Tuning an antibody Fv against a Flavobacterium DUF4240 domain-containing protein

Target sequence: MTTTIKYTNSDGVLVSLEQSERLKFYNKETYNNGLLKKIEKFAPKNRNSDEIILTRVDYYLDSGEVFEDVIDQYVSVLRRFVIFYNKQINSNGEVYYECLNYFNGNIESKERFVFNNEGLCIASCKLDLNSNEVYKQMKYFYGDTNIYPRDNYNIPSLVVYYENNDVDYIYDANGYDYELSDFFASSISTDFIWNDYPYYHNFMPMLPEDITV

Starting design: VH: DVQLQESGPSLVKPSQTLSLTCSVTGDSIDDDDWSWIRKFPGNRLEYMGYVSELGYTVYNPSLKSRISITRDTSKNQYYLDLNSVTTEDTATYYCANDGVEYWGQGTLVTVSA VL: DIVLTQSPATLSVTPGNSVSLSCRASQSIIREVHWYQQKSHESPRLLIKFAFEKVSGIPSRFSGSGSGTDFTLSINSVETEDFGMYFCQQSWSGRETFGGGTKLEIK

In silico complex, binder last:
């Protein structure tokens, strides 16, 4: 087993260990056999302290690990602990996770995520903690549009919101919304040609289908 | 131990841009969604919009062409710009995190000639 | 947008009595409603999240109920420190909104 450590600043830019020691905000990323295992996030303890502490861990559970053992190790000692589990991966390297977000030892949210092969989030939703009803169903597009020519690759250029599996509205990069009929009828997007992106037509499935065509 | 602090001018003239800063300590702003909310005279609250964990923004449609919310992750700050203000924009402005559990103390901005 | 209608606009009560504050949503939001208290010259304070989940440190006299479109904040045996404004807020949609508020005042 090969363990690799990377350090990044608050913008996600790779830095050396020595550089990270001079930062107020930085991340330590652990990879096992090239696969992300955890991200440890460091920040000042409070406004009146120069002490830098571990404030958050994002943990990616492997199939050989016991969920409860990992929870017991982290939840009581961190302000925020996020665990990604029930991993599914398709042939294109797109990855689905279920997620629990703990804040001060208690579950704050239950979520599902899909990441593309570059590690960018392309779908998310929340689940009501009582009923497990799915809400805030969203998908994210990172290509160019007529409205937002990209010069910033990690921010979505369109955000698609869904209600009951159907498109409700689409936000552009300026935070303005469009109904789907307006989007079809206009030249708002040259890169987001609706018929070329069936993944965005409905919320389900969240993980893109394996298409061998 | 998350703390939020609004800063900016308390008086803005009509037609100018209202610009506010929220400074966040105890959490990294790329780990949450961060909102601007205002309270008008007469105790009405308005959710103005937010910048998401992923960096995209969502705005209240009533503020559409006038609002901009941005962030600077290296400073752990996020900002409100409200263009072309009128006296109707006089309000107490608050910054807050997702779930609106932590609020700043609020800053009163008066728009008058 | 989802409209939250709070009633009554003002509620006068003698300390020791119980009250109920109403929040009605223009569409079903299941239980994605949150209740805030704001006293004069203070920031709003989250009391109840997700219709009925009391935030740590909130007195037991506060409770929330409801689902779908009709939600209630109840205060059993109102104390003098409880007077102020009460707001509901929805987080169902990406366009989060507040209700118009209920002023709780001494009778």
């Amino acid at each position: 087993m090969t363990t690799t450590i990377k350090y990044t600043n608050s913008d996600g830019v790779l830095v050396s260990l020595e550089q990270s020691e001079r930062l107020k905000f930085y991340n330590k990323e652990t990879y096992n056999n090239g696969l992300l295992k955890k991200i440890e996030k460091f920040a000042p303890k409070n406004r009146n302290s120069d002490e830098i502490i571990l404030t958050r861990v994002d943990y990616y559970l492997d199939s050989g690990e016991v969920f409860e053992d990992v929870i017991d190790q982290y939840v009581s000692v961190l302000r925020r602990f996020v665990i990604f589990y029930n991993k599914q991966i398709n042939s294109n390297g797109e990855v689905y996770y279920e997620c629990l977000n703990y804040f001060n030892g208690n579950i704050e949210s239950k979520e599902r995520f899909v990441f593309n092969n570059e590690g960018l989030c392309i779908a998310s939703c929340k689940l009501d903690l009582n009923s497990n009803e799915v809400y805030k169903q969203m998908k994210y597009f990172y290509g160019d549009t007529n409205i937002y020519p990209r010069d910033n690759y990690n921010i979505p250029s369109l955000v698609v919101y869904y209600e009951n599996n159907d498109v409700d509205y689409i936000y552009d990069a300026n935070g303005y919304d469009y109904e789907l009929s307006d989007f079809f009828a206009s030249s708002i997007s040259t890169d987001f040609i609706w018929n070329d992106y069936p993944y965005y037509h409905n919320f389900m499935p969240m993980l893109p289908e394996d298409i061998t065509v | 131990d998350v703390q939020l602090q609004e800063s900016g001018p308390s008086l803005v003239k009509p037609s100018q841009t209202l610009s506010l800063t929220c400074s966040v300590t105890g959490d990294s702003i790329d780990d949450d969604d961060w909102s601007w909310i205002r309270k008008f005279p007469g105790n009405r609250l308005e959710y103005m919009g937010y910048v998401s964990e992923l960096g995209y923004t969502v705005y209240n449609p009533s503020l559409k062409s006038r609002i901009s919310i941005t962030r600077d992750t290296s400073k752990n700050q996020y900002y409100l710009d409200l263009n072309s203000v009128t006296t109707e924009d006089t309000a107490t402005y608050y910054c807050a995190n997702d779930g609106v559990e932590y609020w700043g103390q609020g800053t009163l901005v008066t728009v008058s000639a | 947008d989802i409209v939250l209608t709070q009633s009554p606009a003002t509620l006068s009560v003698t300390p020791g009595n119980s009250v109920s504050l109403s929040c009605r949503a223009s569409q079903s939001i299941i239980r994605e409603v949150h209740w805030y208290q704001q006293k004069s010259h203070e920031s709003p304070r989250l009391l109840i999240k997700f219709a009925f989940e009391k935030v740590s440190g909130i007195p037991s006299r506060f409770s929330g109920s409801g689902s779908g479109t009709d939600f209630t904040l109840s205060i059993n045996s109102v104390e003098t420190e409880d007077f102020g404004m009460y707001f509901c807020q929805q987080s169902w949609s990406g366009r989060e909104t507040f209700g118009g508020g209920t002023k709780l005042e001494i009778k």

The site spans several target strands and their adjoining loops. At the start, VH CDR-H1 faces the target's basic K41, R56 and R79, while CDR-H2 lies across Y140, P156, V159 and Y171. The VL loops meet the target around D128, Y135, K136 and Y169. Binder residues are marked VH or VL, and unmarked residues are the target's. Numbering runs sequentially along each chain, not by an antibody scheme.

All structures and shifts in binding here are computed, and none is measured. Each round builds on the best design so far and is compared with it.

1. How would VL S91->D + VL W92->Y change the interaction with the target? Result: It is predicted to strengthen it. In CDR-L3, VL Y92 keeps the tryptophan's contact with target Y135 and also reaches E163, to which its hydroxyl can donate a hydrogen bond. VL D91 retains the backbone hydrogen bond to K136. The new bond to E163 is a plausible cause, though the changes are not tested apart. Both carry forward.

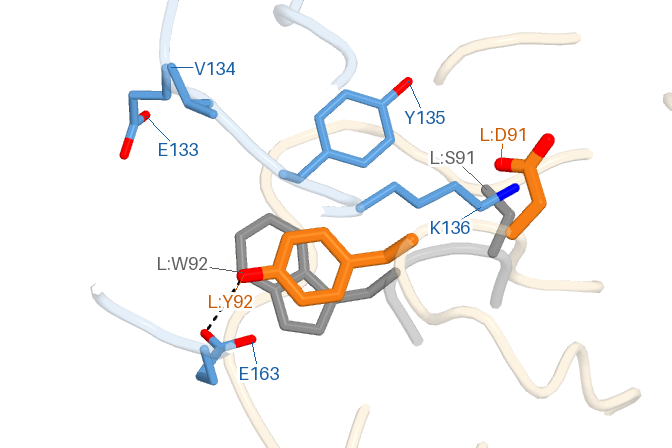
VL S91->D and VL W92->Y by target Y135, K136 and E163, with old side chains gray, new ones orange and target residues blue. Dashes in these pictures mark polar contacts in a single prediction; the description keeps to bonds found in a majority of the models.

2. Can you say whether VH D31->Y + VH Y56->D raises binding? Result: It doesn't; predicted binding falls sharply. VH D31 forms salt bridges with target K41 and R56, and VH Y56 rests on M138, Y140, P156 and V159. The variant cannot be placed reliably, so its contacts are unknown. A charge on that greasy patch, or a bulky ring at VH 31, could be responsible.

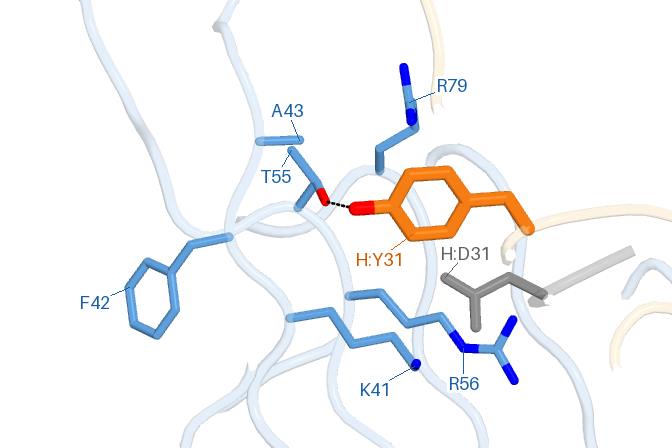
VH D31->Y near target K41 and R56.

3. Does VH Y56->D + VH V58->P compromise recognition of the target? Result: Yes, predicted recognition is badly compromised, again with no trustworthy binding geometry. Aspartate at VH 56 is common to both setbacks, which casts suspicion on it. Yet proline also replaces the valine that touches target Y171, and it may distort CDR-H2.

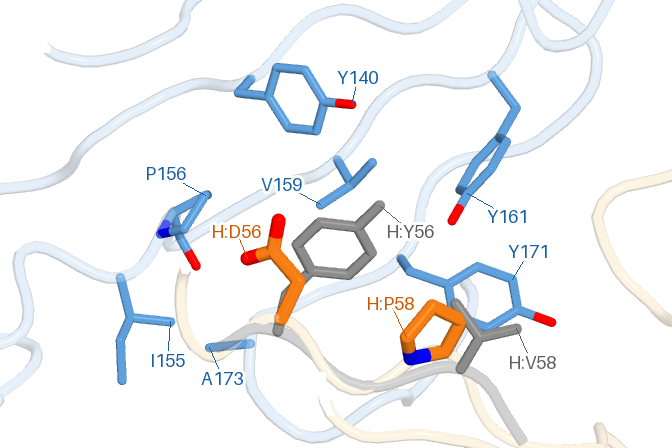
VH Y56->D and VH V58->P, overlaid on the earlier design's pose, near target Y140, V159 and Y171.

4. Is binding worse or better with VH G26->S + VH L54->P? Result: Much worse, by prediction. The backbone of VH G26 hydrogen-bonds to target P44 and R79, and VH L54 lies against Y140 and P156. The variant's placement is too uncertain to read contacts from. Losing glycine's flexibility or imposing proline's rigidity could each upset a loop.

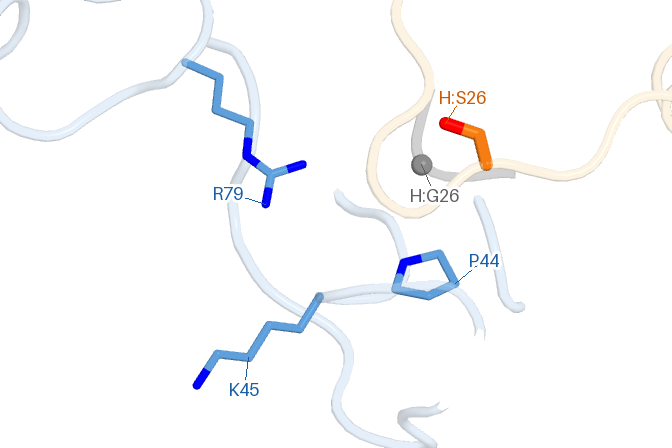
VH G26->S beside target P44, K45 and R79.

5. Which direction does affinity move with VH L54->F + VL D91->K? Result: Nowhere; predicted affinity stays put. VH F54 keeps target Y140 and trades P156 for C121, so another hydrophobic side chain seems to fit. VL K91 loses the backbone bond to K136, and the salt bridges from VL E96 to K136 and VH E53 to R56 go too. One from VL E32 to K126 appears, perhaps compensating. Neither change is kept.

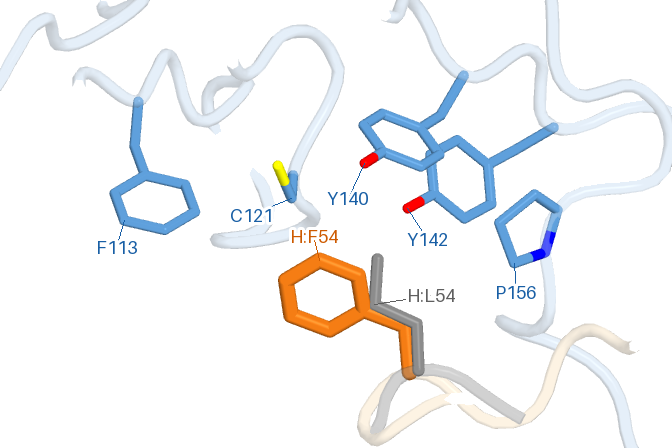
VH L54->F near target C121, Y140 and P156.

6. How would VL I30->F + VL Y92->L change the interaction? Result: It is expected to weaken it greatly. VL L92 still touches target Y135 but loses E163, having no hydroxyl to offer. In CDR-L1, VL F30 loses D128, and neighboring VL R31 lets go of D128 and N130. New salt bridges elsewhere apparently cannot make up for this, and the damage may come from either change.

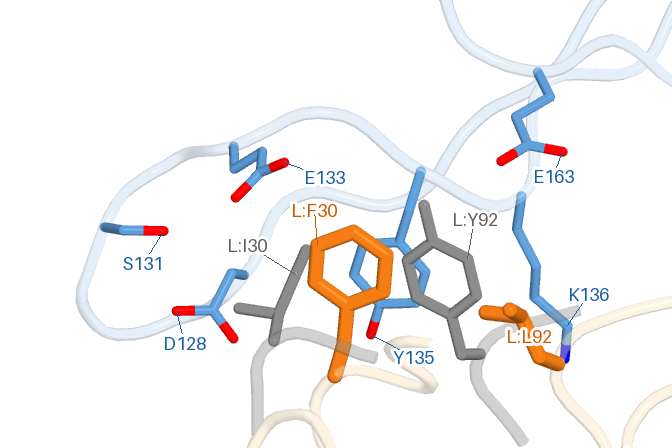
VL I30->F and VL Y92->L around target D128, Y135 and E163.

7. Would you say VH D30->S + VH D31->A raises binding? Result: It doesn't; predicted binding is flat. VH A31 gives up the salt bridges to target K41 and R56 but keeps its backbone bond to R56. VH S30 gains a hydrogen bond to the backbone of S10, which the aspartate only grazes. Unless that gain masks a loss, the charge at VH 31 matters little. The pair is set aside.

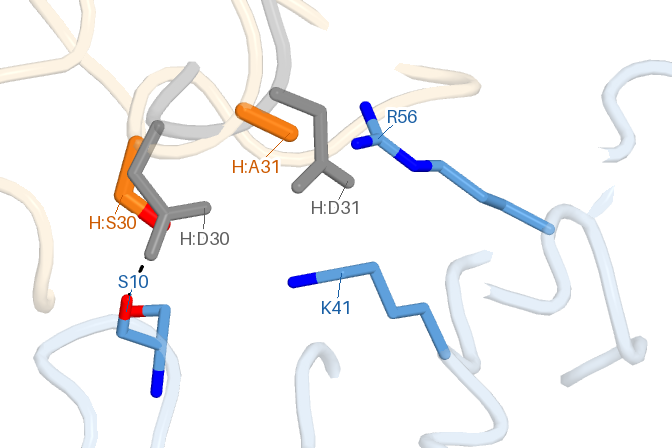
VH D30->S and VH D31->A near target S10, K41 and R56.

8. Does VH G26->S + VH E101->D compromise recognition? Result: No, predicted recognition is essentially unaffected, and neither change is kept. VH S26 hydrogen-bonds to the backbone of target P44 and K45 and still holds R79. In CDR-H3, VH D101 sits near the like-charged E108, whereas the glutamate just brushes F103. With serine tolerated here, VH L54->P becomes the likelier culprit in round 4.

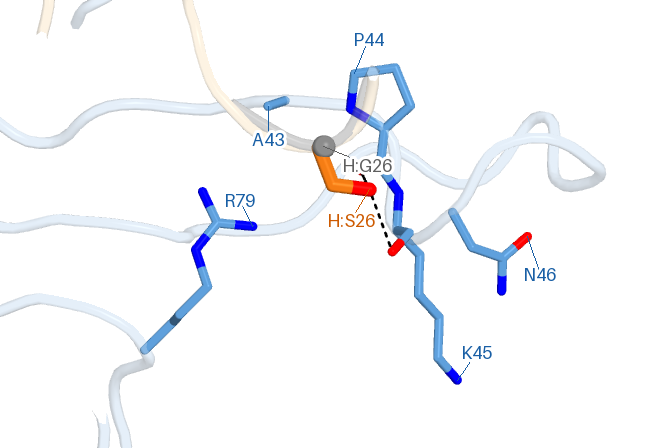
VH G26->S alongside target P44, K45 and R79.

9. Is binding worse or better with VH E53->F + VL E32->D? Result: Neither; it is computed to be about unchanged. VH F53 forfeits the salt bridge to target R56 and hardly reaches F113. The shorter VL D32 still touches Y135 but loses its hydrogen bond, while escaping the like-charged D128. Relieved repulsion may offset the lost bonds. The best design so far stands.

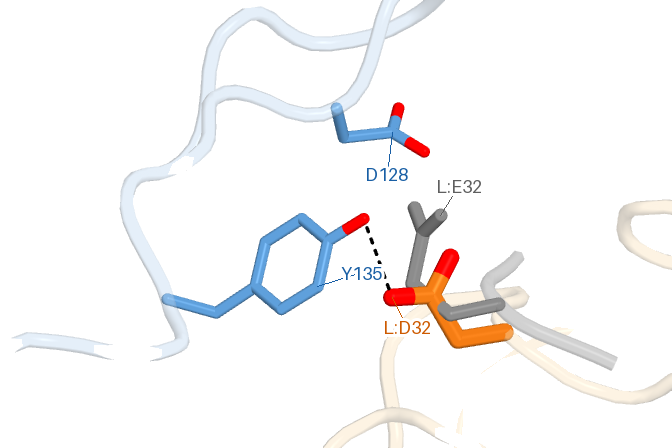
VL E32->D near target D128 and Y135.

10. Which way does affinity move with VH S28->G + VL G94->D? Result: Nowhere much, the prediction says. VH 28 makes only glancing contact with target F25 in either form. VL D94 exchanges glycine's backbone bond to Y169 for contact with Y161, seemingly an even trade, and the VL E96 salt bridge to K136 lapses. Neither change carries forward.

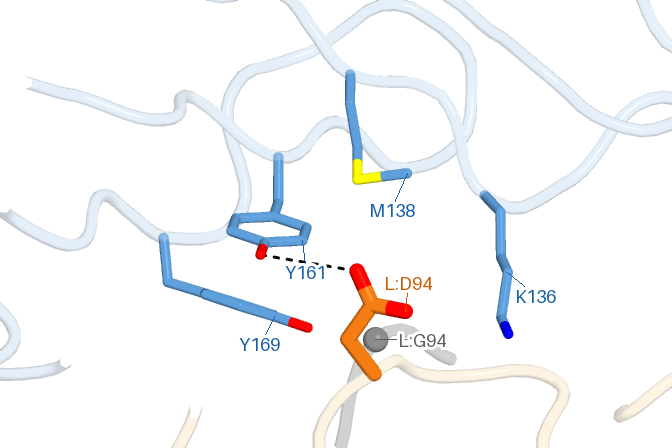
VL G94->D near target M138, Y161 and Y169.

11. How would VH Y56->L + VL E96->D change the interaction? Result: It would weaken it, according to the prediction. VH L56 retains only target V159, losing M138, Y140 and P156, and VL D96 no longer reaches K136. That salt bridge also disappears in rounds 5, 7, 9 and 10 without a net cost, so the missing ring is the stronger suspect. Hydrophobicity alone seems insufficient at VH 56.

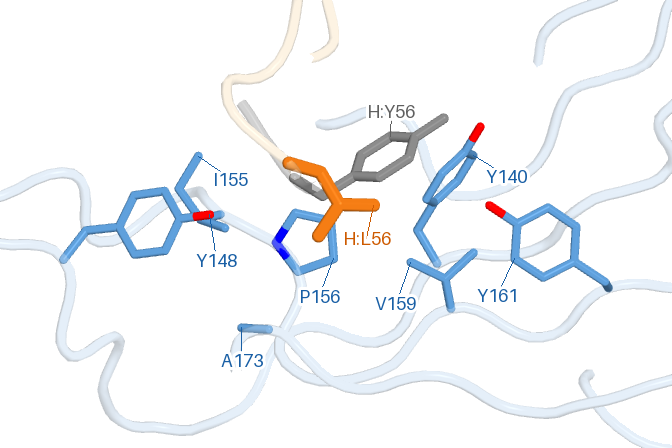
VH Y56->L near target Y140, P156 and V159.

12. Can you tell whether VH D31->P + VH T57->P raises binding? Result: It doesn't; it lowers predicted binding steeply. VH P31 loses target K41 and R56, including the backbone bond that alanine preserves. VH P57 touches A173 and N174 but lacks threonine's hydrogen bonds to the backbone of A173 and G175. The binder shifts, and its framework loses R47 and R79. Either proline may be bending its loop out of register.

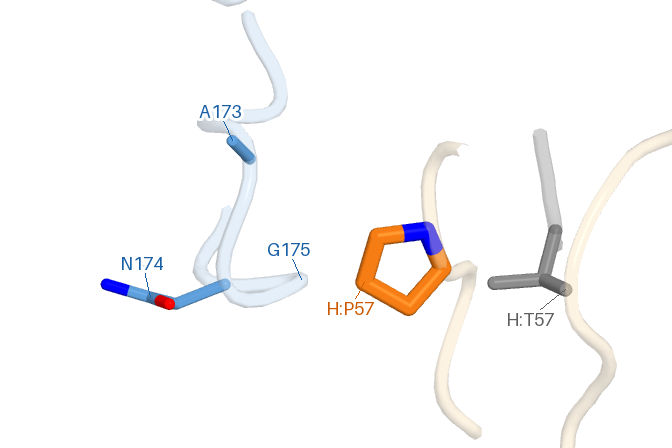
VH T57->P beside target A173, N174 and G175.

13. Does VH L54->Q + VH G55->Q compromise recognition? Result: Yes, predicted recognition is compromised. VH Q54 merely skims target Y140 and P156, where leucine sits snugly, although VH Q55 makes firmer contact with I155. Since phenylalanine is tolerated at VH 54, a polar amide probably suits this patch poorly. Losing the loop's glycine may also contribute.

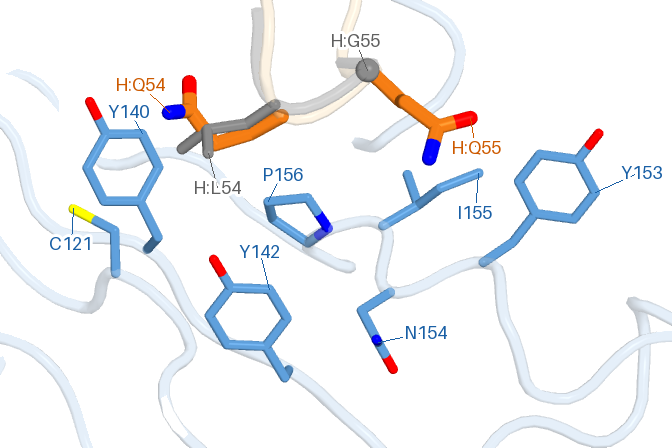
VH L54->Q and VH G55->Q near target Y140, I155 and P156.

14. Is binding worse or better with VH D27->T + VL F52->Y? Result: Neither; predicted binding holds level. VH D27 is by now only loosely in touch with target F25, A43, T55 and R79, so threonine has little to lose. In CDR-L2, VL Y52 adds a hydrogen bond to N130, which may be too peripheral to count for much. The pair is not kept.

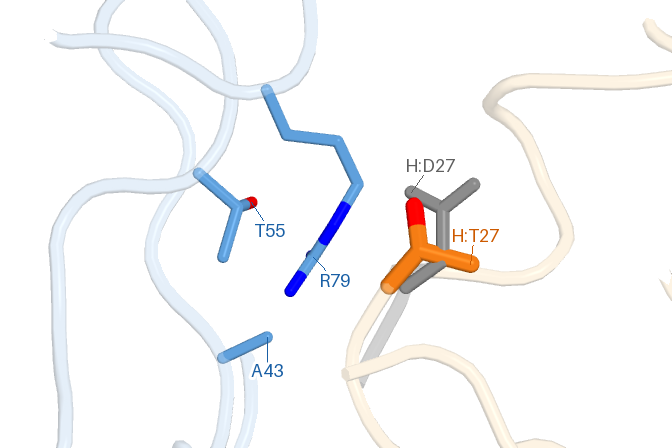
VH D27->T near target A43, T55 and R79.

15. Which direction does affinity move with VH D31->N + VL G94->P? Result: Upward, by prediction. VH N31 replaces the salt bridges with a hydrogen bond to target K41, still lying against K41 and R56 and keeping the backbone bond. VL P94 gives up the bond to Y169 but settles against M138, Y161 and Y171, whereas aspartate there reaches only Y161. Filling that hydrophobic hollow is an attractive explanation, though neither change is isolated. Both carry forward.

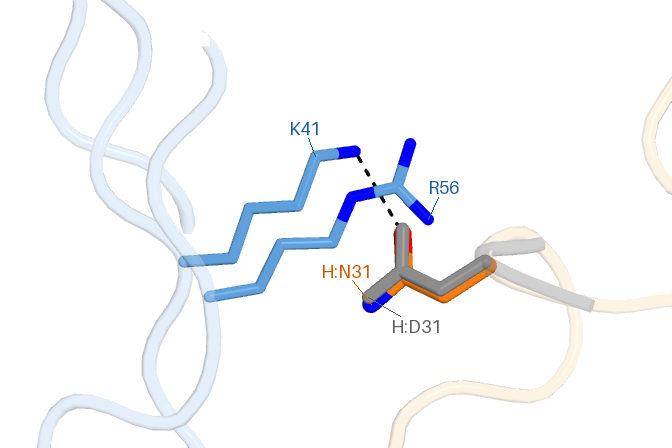
VH D31->N beside target K41 and R56.

16. How would VH Y59->H + VL K49->L change the interaction? Result: It likely wouldn't change it, the prediction says. VH H59 keeps target G175 and swaps tyrosine's contact with Y176 for a hydrogen bond to the backbone of N174. VL 49, in the framework, makes no lasting target contact as either residue. Neither change is kept.

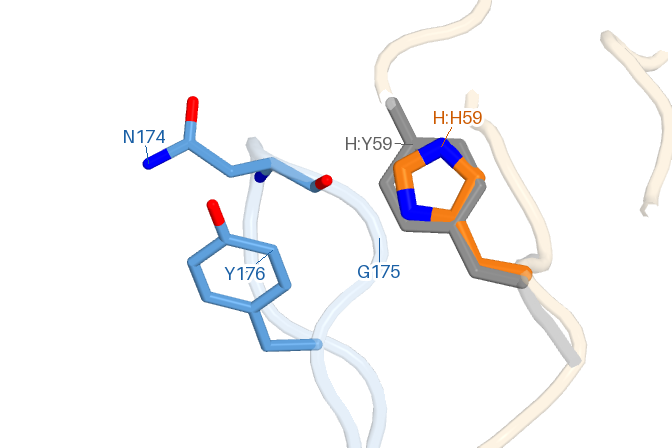
VH Y59->H near target N174, G175 and Y176.

The best design overall comes from round 15 and carries VH D31->N + VL S91->D + VL W92->Y + VL G94->P. It is predicted to bind far better than the start, with a confidently modelled interface.

Final design: VH: DVQLQESGPSLVKPSQTLSLTCSVTGDSIDNDDWSWIRKFPGNRLEYMGYVSELGYTVYNPSLKSRISITRDTSKNQYYLDLNSVTTEDTATYYCANDGVEYWGQGTLVTVSA VL: DIVLTQSPATLSVTPGNSVSLSCRASQSIIREVHWYQQKSHESPRLLIKFAFEKVSGIPSRFSGSGSGTDFTLSINSVETEDFGMYFCQQDYSPRETFGGGTKLEIK

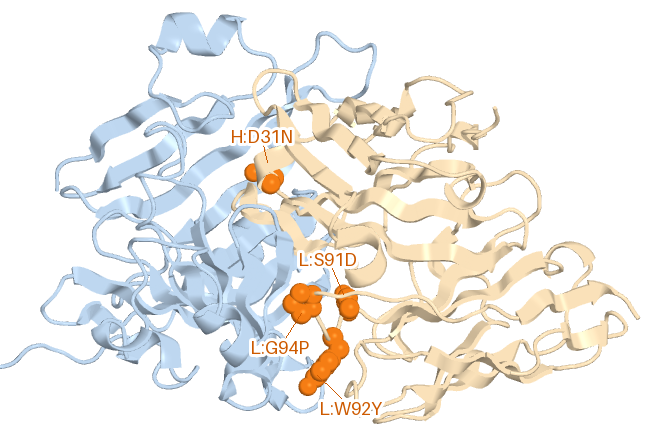
The whole final complex, with the target pale blue, the binder pale orange and side chains that differ from the start as orange spheres.

What does this target want from a binder? Allowing that every change comes paired with another, the predictions favor a hydrophobic CDR-H2 face: tyrosine at VH 56 over target M138, Y140, P156 and V159, and leucine or phenylalanine at VH 54 against Y140. In VL, they favor tyrosine at 92 spanning target Y135 and E163, with aspartate at 91, proline at 94 against M138, Y161 and Y171, and isoleucine kept at 30. At VH 31, they favor a modest side chain, such as asparagine, that preserves the backbone bond to target R56; a negative charge appears optional.

The predictions argue against aspartate or leucine at VH 56, glutamine at VH 54, tyrosine at VH 31, and proline at VH 31, 54, 57 or 58. They give little weight to individual salt bridges or extra hydrogen bonds at the rim, and favor keeping close packing on the target's tyrosine-rich strands.